Designing an antibody Fv against a DUF3297 family protein

Our target is a DUF3297 family protein from Comamonadaceae.

Target sequence: MNETTPFPPLPDHLSIDQRSPFHVAAVFEHDVGIRLNDKERLDVAEYCISEGWVKVPAGKTLDRKGNPLLIKLKGKVEAFYL

Starting Fv, numbered sequentially along each chain: VH: DVQLQESGPSLVKPSQTLSLTCSVTGDSISSNSWSWIRKFPGNRLEYMGYVDDDGDTFYNPSLKSRISITRDTSKNQYYLDLNSVTTEDTATYYCANLAGDYWGQGTLVTVSA VL: DIVLTQSPATLSVTPGNSVSLSCRASQSIFFLLHWYQQKSHESPRLLIKYLTWTESGIPSRFRGRGRGTRFRLSINSVETEDFGMYFCQQAYTPPVTFGGGTKLEIK

Co-folded model of the target and the binder:
Amino acid sequence: MNETTPFPPLPDHLSIDQRSPFHVAAVFEHDVGIRLNDKERLDVAEYCISEGWVKVPAGKTLDRKGNPLLIKLKGKVEAFYL
Amino acid sequence: DVQLQESGPSLVKPSQTLSLTCSVTGDSISSNSWSWIRKFPGNRLEYMGYVDDDGDTFYNPSLKSRISITRDTSKNQYYLDLNSVTTEDTATYYCANLAGDYWGQGTLVTVSA
Amino acid sequence: DIVLTQSPATLSVTPGNSVSLSCRASQSIFFLLHWYQQKSHESPRLLIKYLTWTESGIPSRFRGRGRGTRFRLSINSVETEDFGMYFCQQAYTPPVTFGGGTKLEIK
Repeated sequence: MNETTPFPPLPDHLSIDQRSPFHVAAVFEHDVGIRLNDKERLDVAEYCISEGWVKVPAGKTLDRKGNPLLIKLKGKVEAFYL
Repeated sequence: DVQLQESGPSLVKPSQTLSLTCSVTGDSISSNSWSWIRKFPGNRLEYMGYVDDDGDTFYNPSLKSRISITRDTSKNQYYLDLNSVTTEDTATYYCANLAGDYWGQGTLVTVSA
Repeated sequence: DIVLTQSPATLSVTPGNSVSLSCRASQSIFFLLHWYQQKSHESPRLLIKYLTWTESGIPSRFRGRGRGTRFRLSINSVETEDFGMYFCQQAYTPPVTFGGGTKLEIK
């Protein structure tokens, strides 16, 4: 019944993959935005702020299960709640 | 230029098993994951399940006790078996790859006494 | 199961006007949403995968937007060939589920 569950701190390393050790379910109770080099991206599957990268789908390349292969894009990473 | 074609009966009686074949050309069946989707009257789509490139299956829980998806790599075909059908299983059945890039043309299966 | 709710059920539009179709998810699916078009007597056609990836051969007037639980498909300057059913599909959590569809029809 707590209407305002405090927003957990956004971790340095976060993944949308439920099987990842970097998945934090409490964070995903909220909408999270990601900027790379001051430009928002909508397709970020994983980020690490201290190492300065995001993982996004690699264009048209797919694995044999039909999931996109991910690539790292390096830069200044910011994460924020919406 | 991958092509998928459904084949099988257009009429099945209640309580029988609905059996469909998807024939794949232009790609090896073992190089992709392959699914069955059906469209009910009234335009509702249901993802039934798939077989992955390792031969492992995943089924929609709503169908798990009745559905089987298998493949035959030597014939480059995969199959749907749906047991114990009722009139509520009347639908157009599609085969498709898991990514959704390639679809068969669909085959209407009517379940009627 | 993740429920996808599409609205409106039917959208009437005069060719040349722009429209936006809504898809809402019962829980976050992040960017793992696809859009399909299905015209009468045809198989579904993948338009957009992973929220914003327009498939080869799809006109640029089709654009996907959204995040989390709220998604839209925009069609700028609707053409007569665009009429038909539109479905969203989530690919984040099994089982794969579809929205109930929006029928785009001529006004």

Every structure and every verdict on binding here is a prediction from a computed interface, not a measurement.

The first candidate combines heavy-chain S33T with light-chain Y50P, and the predicted call is worse. Originally, S33 grazes target R64 and Y50 rests against target P68. Proline removes an aromatic ring and constrains the backbone, which may disturb CDR-L2, but the variant cannot be placed reliably enough to tell. We keep the starting design.

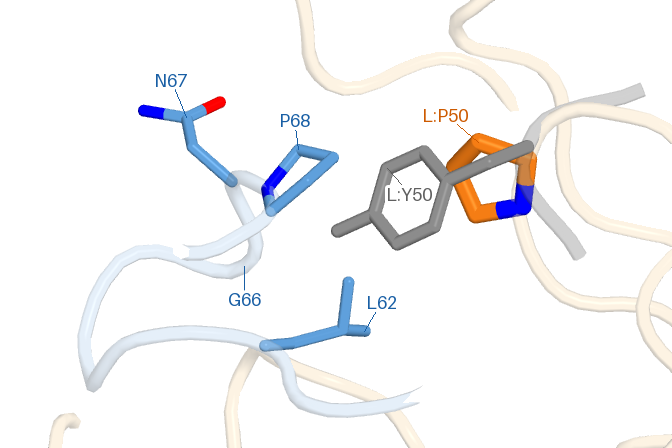
Light-chain Y50P near target L62, G66, N67 and P68, with the old side chain gray, the new one orange and the target's residues blue. Each close-up shows one of several predicted models, with close polar atoms joined by dashes; the discussion ignores those that don't recur across predictions.

In the next candidate, light-chain F31D and T93I sharply reduce predicted binding. T93 only skims target Q18, whereas F31 nestles among target I16, D43, V44, A45 and P57. The variant's position is uncertain, but putting a carboxylate in a largely nonpolar patch, beside an aspartate, is plausibly costly.

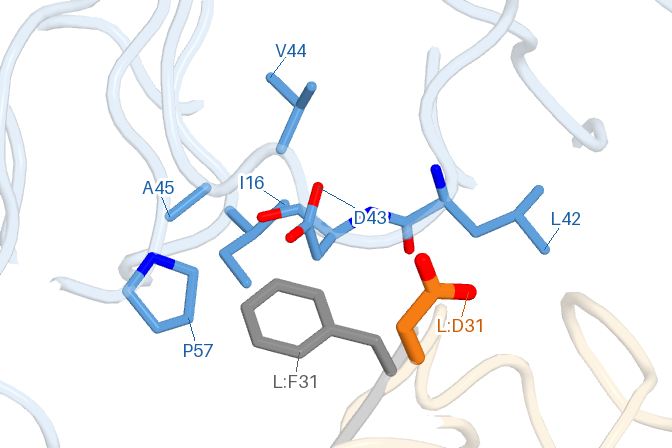
Light-chain F31D, overlaid on the earlier pose, with target I16, L42, D43, V44, A45 and P57.

Now we evaluate heavy-chain L98I with light-chain P94K and V96W. This candidate is predicted to bind more strongly than the best design so far. L98 hardly reached target K65, and neither light-chain residue had a lasting contact. Now I98 and W96 both lie against target G66, and K94 hydrogen-bonds to the backbone of target K65. Glycine leaves its backbone exposed, so bulky neighbors can come close. Heavy-chain D52 also meets target R64, and light-chain K49 bonds to the backbone of target K60. We carry all three substitutions forward, without crediting any one alone.

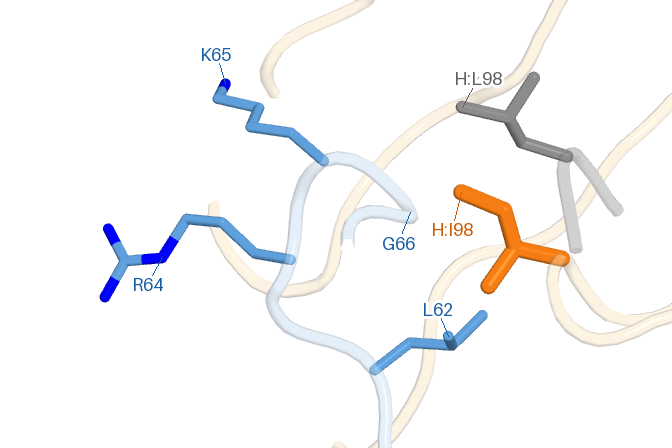
Heavy-chain L98I beside target L62, R64, K65 and G66.

With heavy-chain D54Q, D56Y and A99L, the binder is expected to hold the target about as before. The aspartates give up salt bridges to target R64 and K65, respectively, though Q54 still leans on R64. L99 touches target L62, as alanine did. Heavy-chain Y50 also loses target K65, and light-chain E55 loses target K60. The contacts do not explain why these losses cost so little, and we adopt nothing.

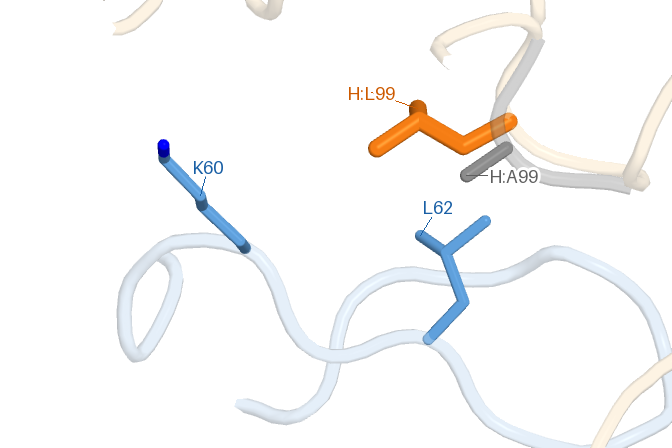
Heavy-chain A99L with target K60 and L62.

The likely effect of light-chain W53F and T54L is that binding gets neither stronger nor weaker. The smaller ring still covers target G59. Where T54 brushed target K60, L54 makes a hydrogen bond through its own backbone, but light-chain E55 loses its salt bridge to that lysine. The gain and loss may cancel, and the best design so far stands.

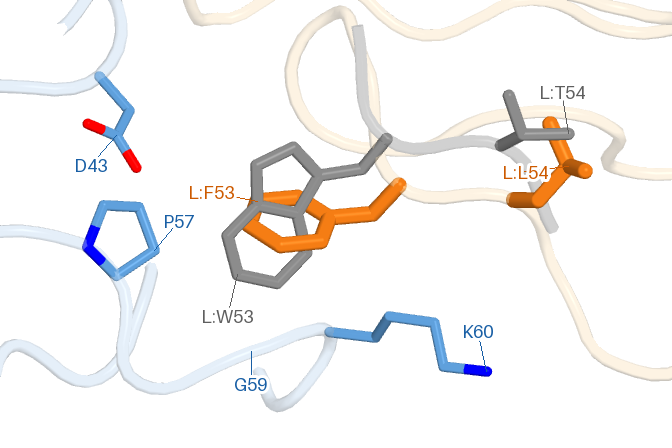
Light-chain W53F and T54L near target D43, P57, G59 and K60.

For light-chain F30Y, S56R and Y92S, the predicted call is far worse. Y30 keeps the contacts with target I16 and F28, and position 56 remains at the fringe of target K60. The conspicuous change is at 92: tyrosine lay along target Q18 and hydrogen-bonded to the backbone of target I16, while serine holds neither. It is probably too short. Light-chain L32 loses target P68 as well.

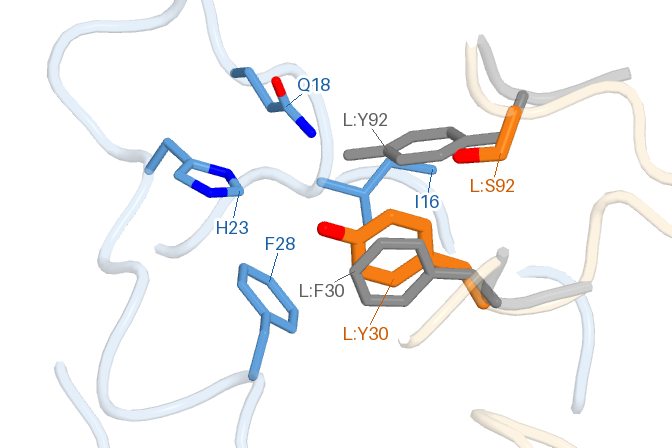
Light-chain F30Y and Y92S with target I16, Q18, H23 and F28.

In the following candidate, heavy-chain D54K and light-chain T93N boost predicted binding. This is surprising, because a salt bridge to target R64 gives way to a pairing of positive charges. Lysine's long hydrocarbon stem does lie against the arginine, and heavy-chain I98 gains contact with target K65, so packing may compensate. N93, like threonine, scarcely reaches target Q18. The contacts explain the gain only partly, but both substitutions stay.

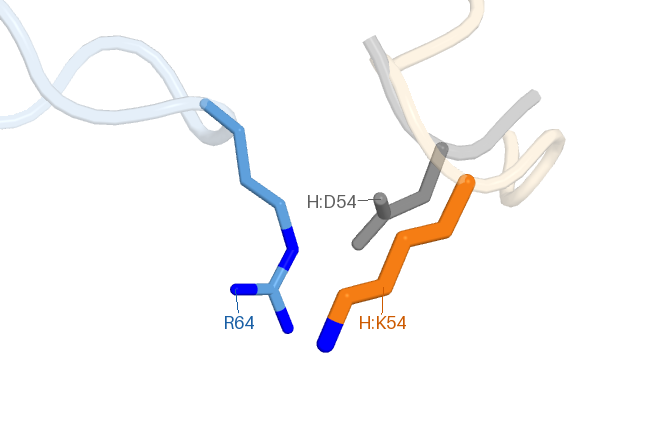
Heavy-chain D54K next to target R64.

We then evaluate heavy-chain D53Y with light-chain N93Q, and this binder is predicted to be much weaker than the best design so far. Y53 touches target R64, as aspartate did, and Q93 even adds a hydrogen bond to target Q18. However, heavy-chain D56 loses its salt bridge to target K65. Perhaps the large ring unsettles CDR-H2; either way, the new hydrogen bond is not enough.

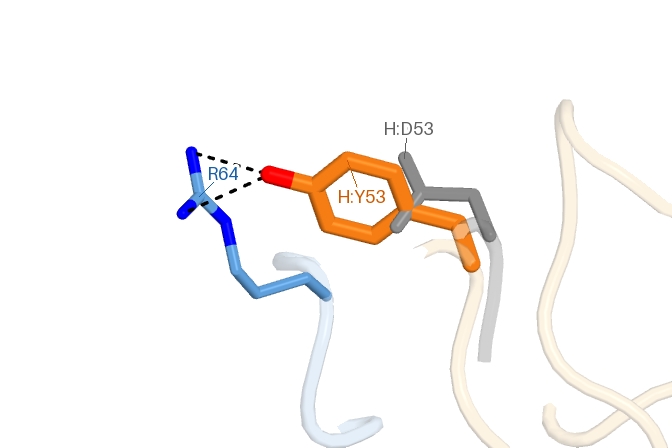
Heavy-chain D53Y next to target R64.

Once heavy-chain D53S and light-chain W53E are in place, the binder is expected to grip more tightly. Yet serine draws back from target R64, glutamate trades tryptophan's contacts with target G59 and K60 for a spot near the like-charged target D43, and heavy-chain A99 loosens from target L62. The contacts offer no good explanation. This candidate becomes the best design so far.

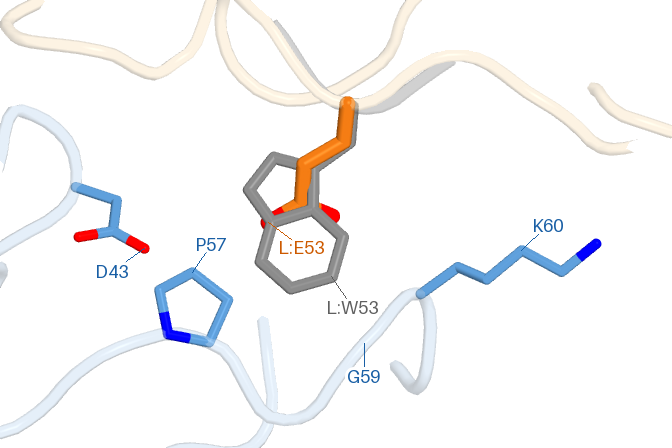
Light-chain W53E among target D43, P57, G59 and K60.

The likely effect of light-chain Y92F and N93I is that binding gets much weaker. F92 touches target I16 but, lacking the hydroxyl, no longer hydrogen-bonds to its backbone. I93 takes over the contact with target Q18. Meanwhile, light-chain F31 loses target I16 and light-chain Y50 loses target P57, suggesting that the hydroxyl helps seat the surrounding loops.

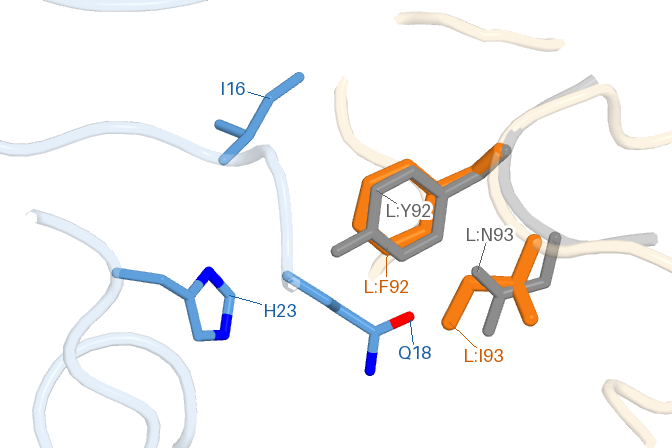
Light-chain Y92F and N93I with target I16, Q18 and H23.

For light-chain F31I, L51R and E55N, the predicted call is far worse. The candidate gives up the ring in the patch around target I16 and P57, puts a charge where leucine skimmed target L42, and removes the charge that paired with target K60. With no dependable model of the complex, we cannot divide the blame, though branched isoleucine may be a poor stand-in for a flat ring.

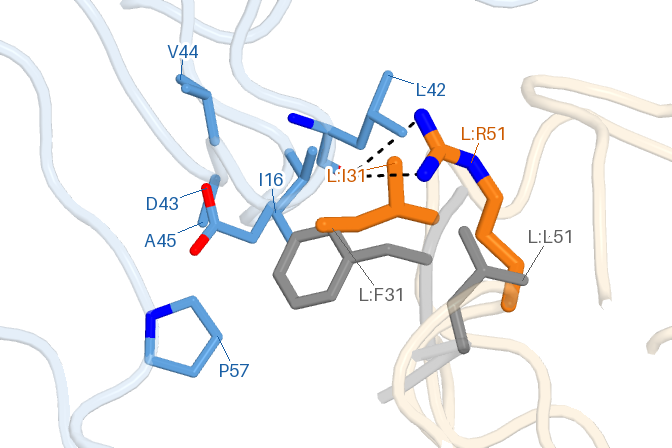
Light-chain F31I and L51R with target I16, L42, D43, V44, A45 and P57.

In the next binder, heavy-chain Y50N and light-chain N93Y reduce predicted binding. Y50 both lay against target K65 and hydrogen-bonded to its backbone. The shorter asparagine does neither, and heavy-chain I98 loses that lysine too. Y93 settles against target Q18, and light-chain Y92 gains a hydrogen bond to it, but these additions apparently cannot repay the loss at K65.

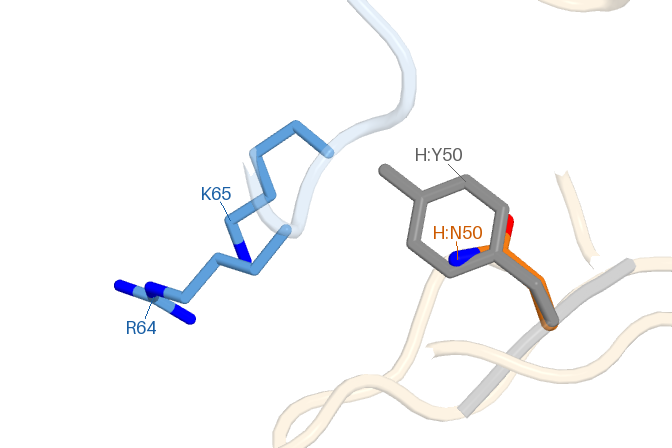
Heavy-chain Y50N near target R64 and K65.

Next we evaluate light-chain N93S and K94D. This candidate is predicted to bind far more weakly than the best design so far. S93 loses a marginal contact with target Q18, and D94 loses the hydrogen bond to the backbone of target K65. Aspartate might seem a natural partner for lysine, but it is short and cannot donate a hydrogen bond to a backbone carbonyl. Heavy-chain Y50 and D56 also lose their bonds to K65, and light-chain Y50 leaves target P57, so K94 may support a wider network.

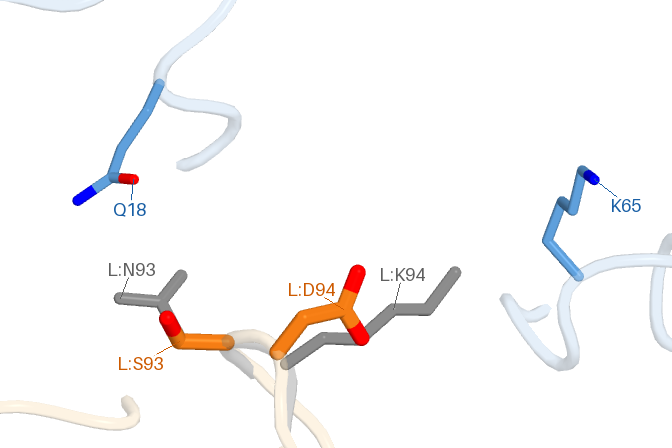
Light-chain K94D and N93S with target Q18 and K65.

With heavy-chain S53R and light-chain F31D, the binder is expected to hold the target far more loosely. Arginine replaces a small residue at the edge of the positive target R64, and aspartate again replaces the ring beside target D43. Both could bring repulsion, although the modeled arrangement is too uncertain to show it.

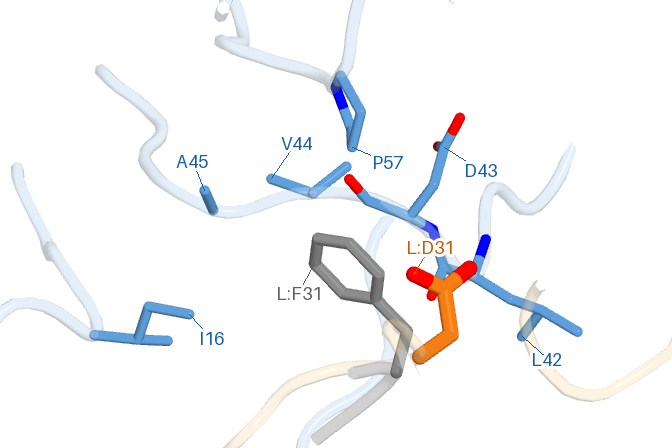
Light-chain F31D with target I16, L42, D43, V44, A45 and P57.

The likely effect of heavy-chain K54E with light-chain Y92F and N93S is much weaker binding. The gains look attractive: E54 forms a salt bridge with target R64, S93 hydrogen-bonds to target Q18, and light-chain S28, F30 and L32 pick up target F28, V32 and I16, respectively. But F92, though touching target I16 and F28, lacks the backbone hydrogen bond, and once more light-chain F31 loses target I16 and light-chain Y50 loses target P57. The light chain seems to shift into a poorer fit.

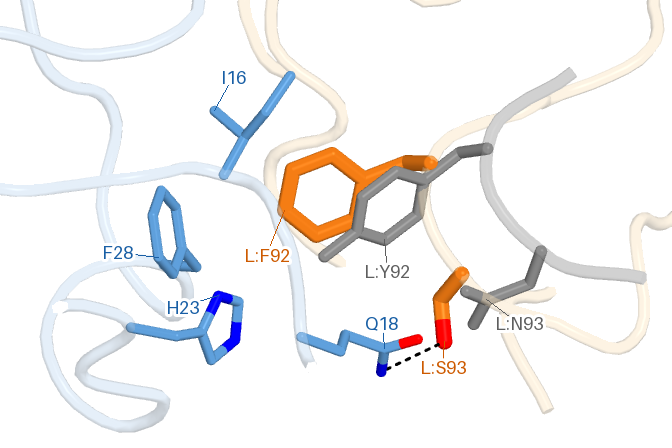
Light-chain Y92F and N93S with target I16, Q18, H23 and F28.

For heavy-chain K54D and A99G with light-chain Y92F, the predicted call is far worse. Aspartate returns at the position facing target R64, and glycine removes a methyl group that grazed target L62. No trustworthy pose emerges, but the result again fits a need for the tyrosine's bond to target I16.

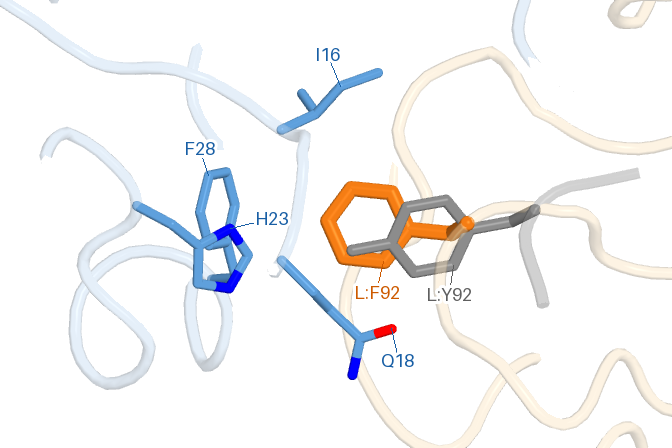
Light-chain Y92F near target I16, Q18, H23 and F28.

In another candidate, heavy-chain Y50R and light-chain F31H greatly reduce predicted binding. Arginine replaces the tyrosine holding target K65 and could repel that lysine. Histidine keeps a ring at 31, but a smaller, more polar one for the patch around target I16 and V44. These are inferences, since the variant finds no clear placement.

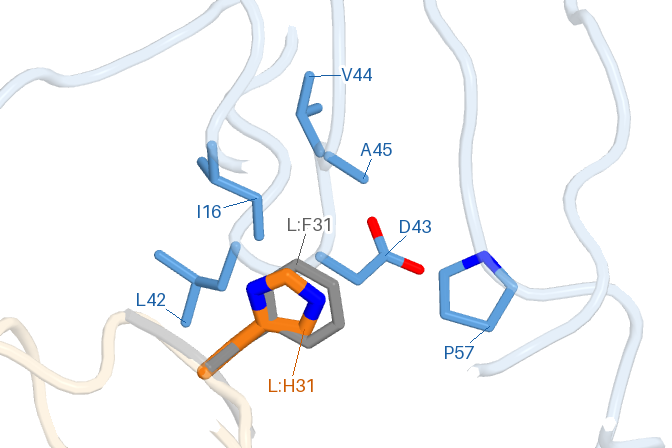
Light-chain F31H, overlaid on the earlier pose, with target I16, L42, D43, V44, A45 and P57.

We evaluate heavy-chain I29V with light-chain L51I, and this binder is predicted to be stronger than the best design so far. Heavy-chain position 29 has no persistent target contact before or after, and I51 gives up leucine's faint touch on target L42. The contacts do not explain the gain, though subtle changes in loop shape might. We keep both.

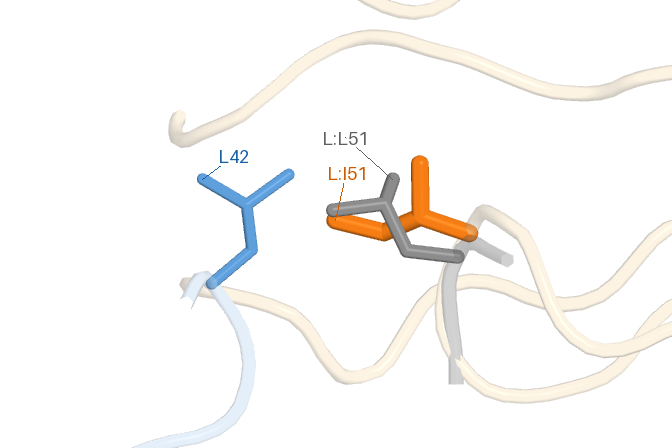
Light-chain L51I near target L42.

That candidate is the overall best, with a confidently modeled interface and far stronger predicted binding than the start. It carries heavy-chain I29V, D53S, D54K and L98I, and light-chain L51I, W53E, T93N, P94K and V96W.

Final sequence: VH: DVQLQESGPSLVKPSQTLSLTCSVTGDSVSSNSWSWIRKFPGNRLEYMGYVDSKGDTFYNPSLKSRISITRDTSKNQYYLDLNSVTTEDTATYYCANIAGDYWGQGTLVTVSA VL: DIVLTQSPATLSVTPGNSVSLSCRASQSIFFLLHWYQQKSHESPRLLIKYITETESGIPSRFRGRGRGTRFRLSINSVETEDFGMYFCQQAYNKPWTFGGGTKLEIK

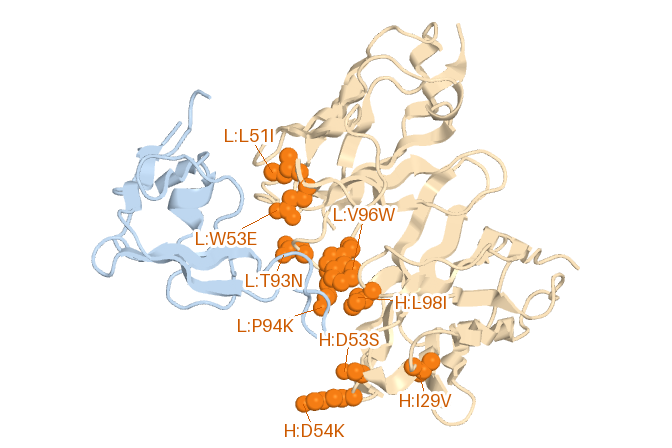
The final complex, with the target pale blue, the binder pale orange and the side chains that differ from the start as orange spheres.

So what does this target want? Bearing in mind that the substitutions came in groups, the predictions favor aromatic residues around target I16: phenylalanine at light-chain 31, a ring at light-chain 30 reaching target F28, and tyrosine, hydroxyl included, at light-chain 92.

Around target R64, K65 and G66, they favor backbone hydrogen bonds from heavy-chain S33 and Y50 and light-chain K94, hydrophobic bulk from heavy-chain I98 and light-chain W96, and acidic partners at heavy-chain 52 and 56, though the charge at 56 may be dispensable. Light-chain Y50 covers target P57, while light-chain E55 and R67 pair with target K60 and E40.

The predictions argue against replacing light-chain F31 or Y92, placing an acid at light-chain 94, removing either chain's Y50, or adding bulk at heavy-chain 53. They also warn against designing by charge alone: here, preserving ring packing and backbone hydrogen bonds appears to matter more than adding a salt bridge.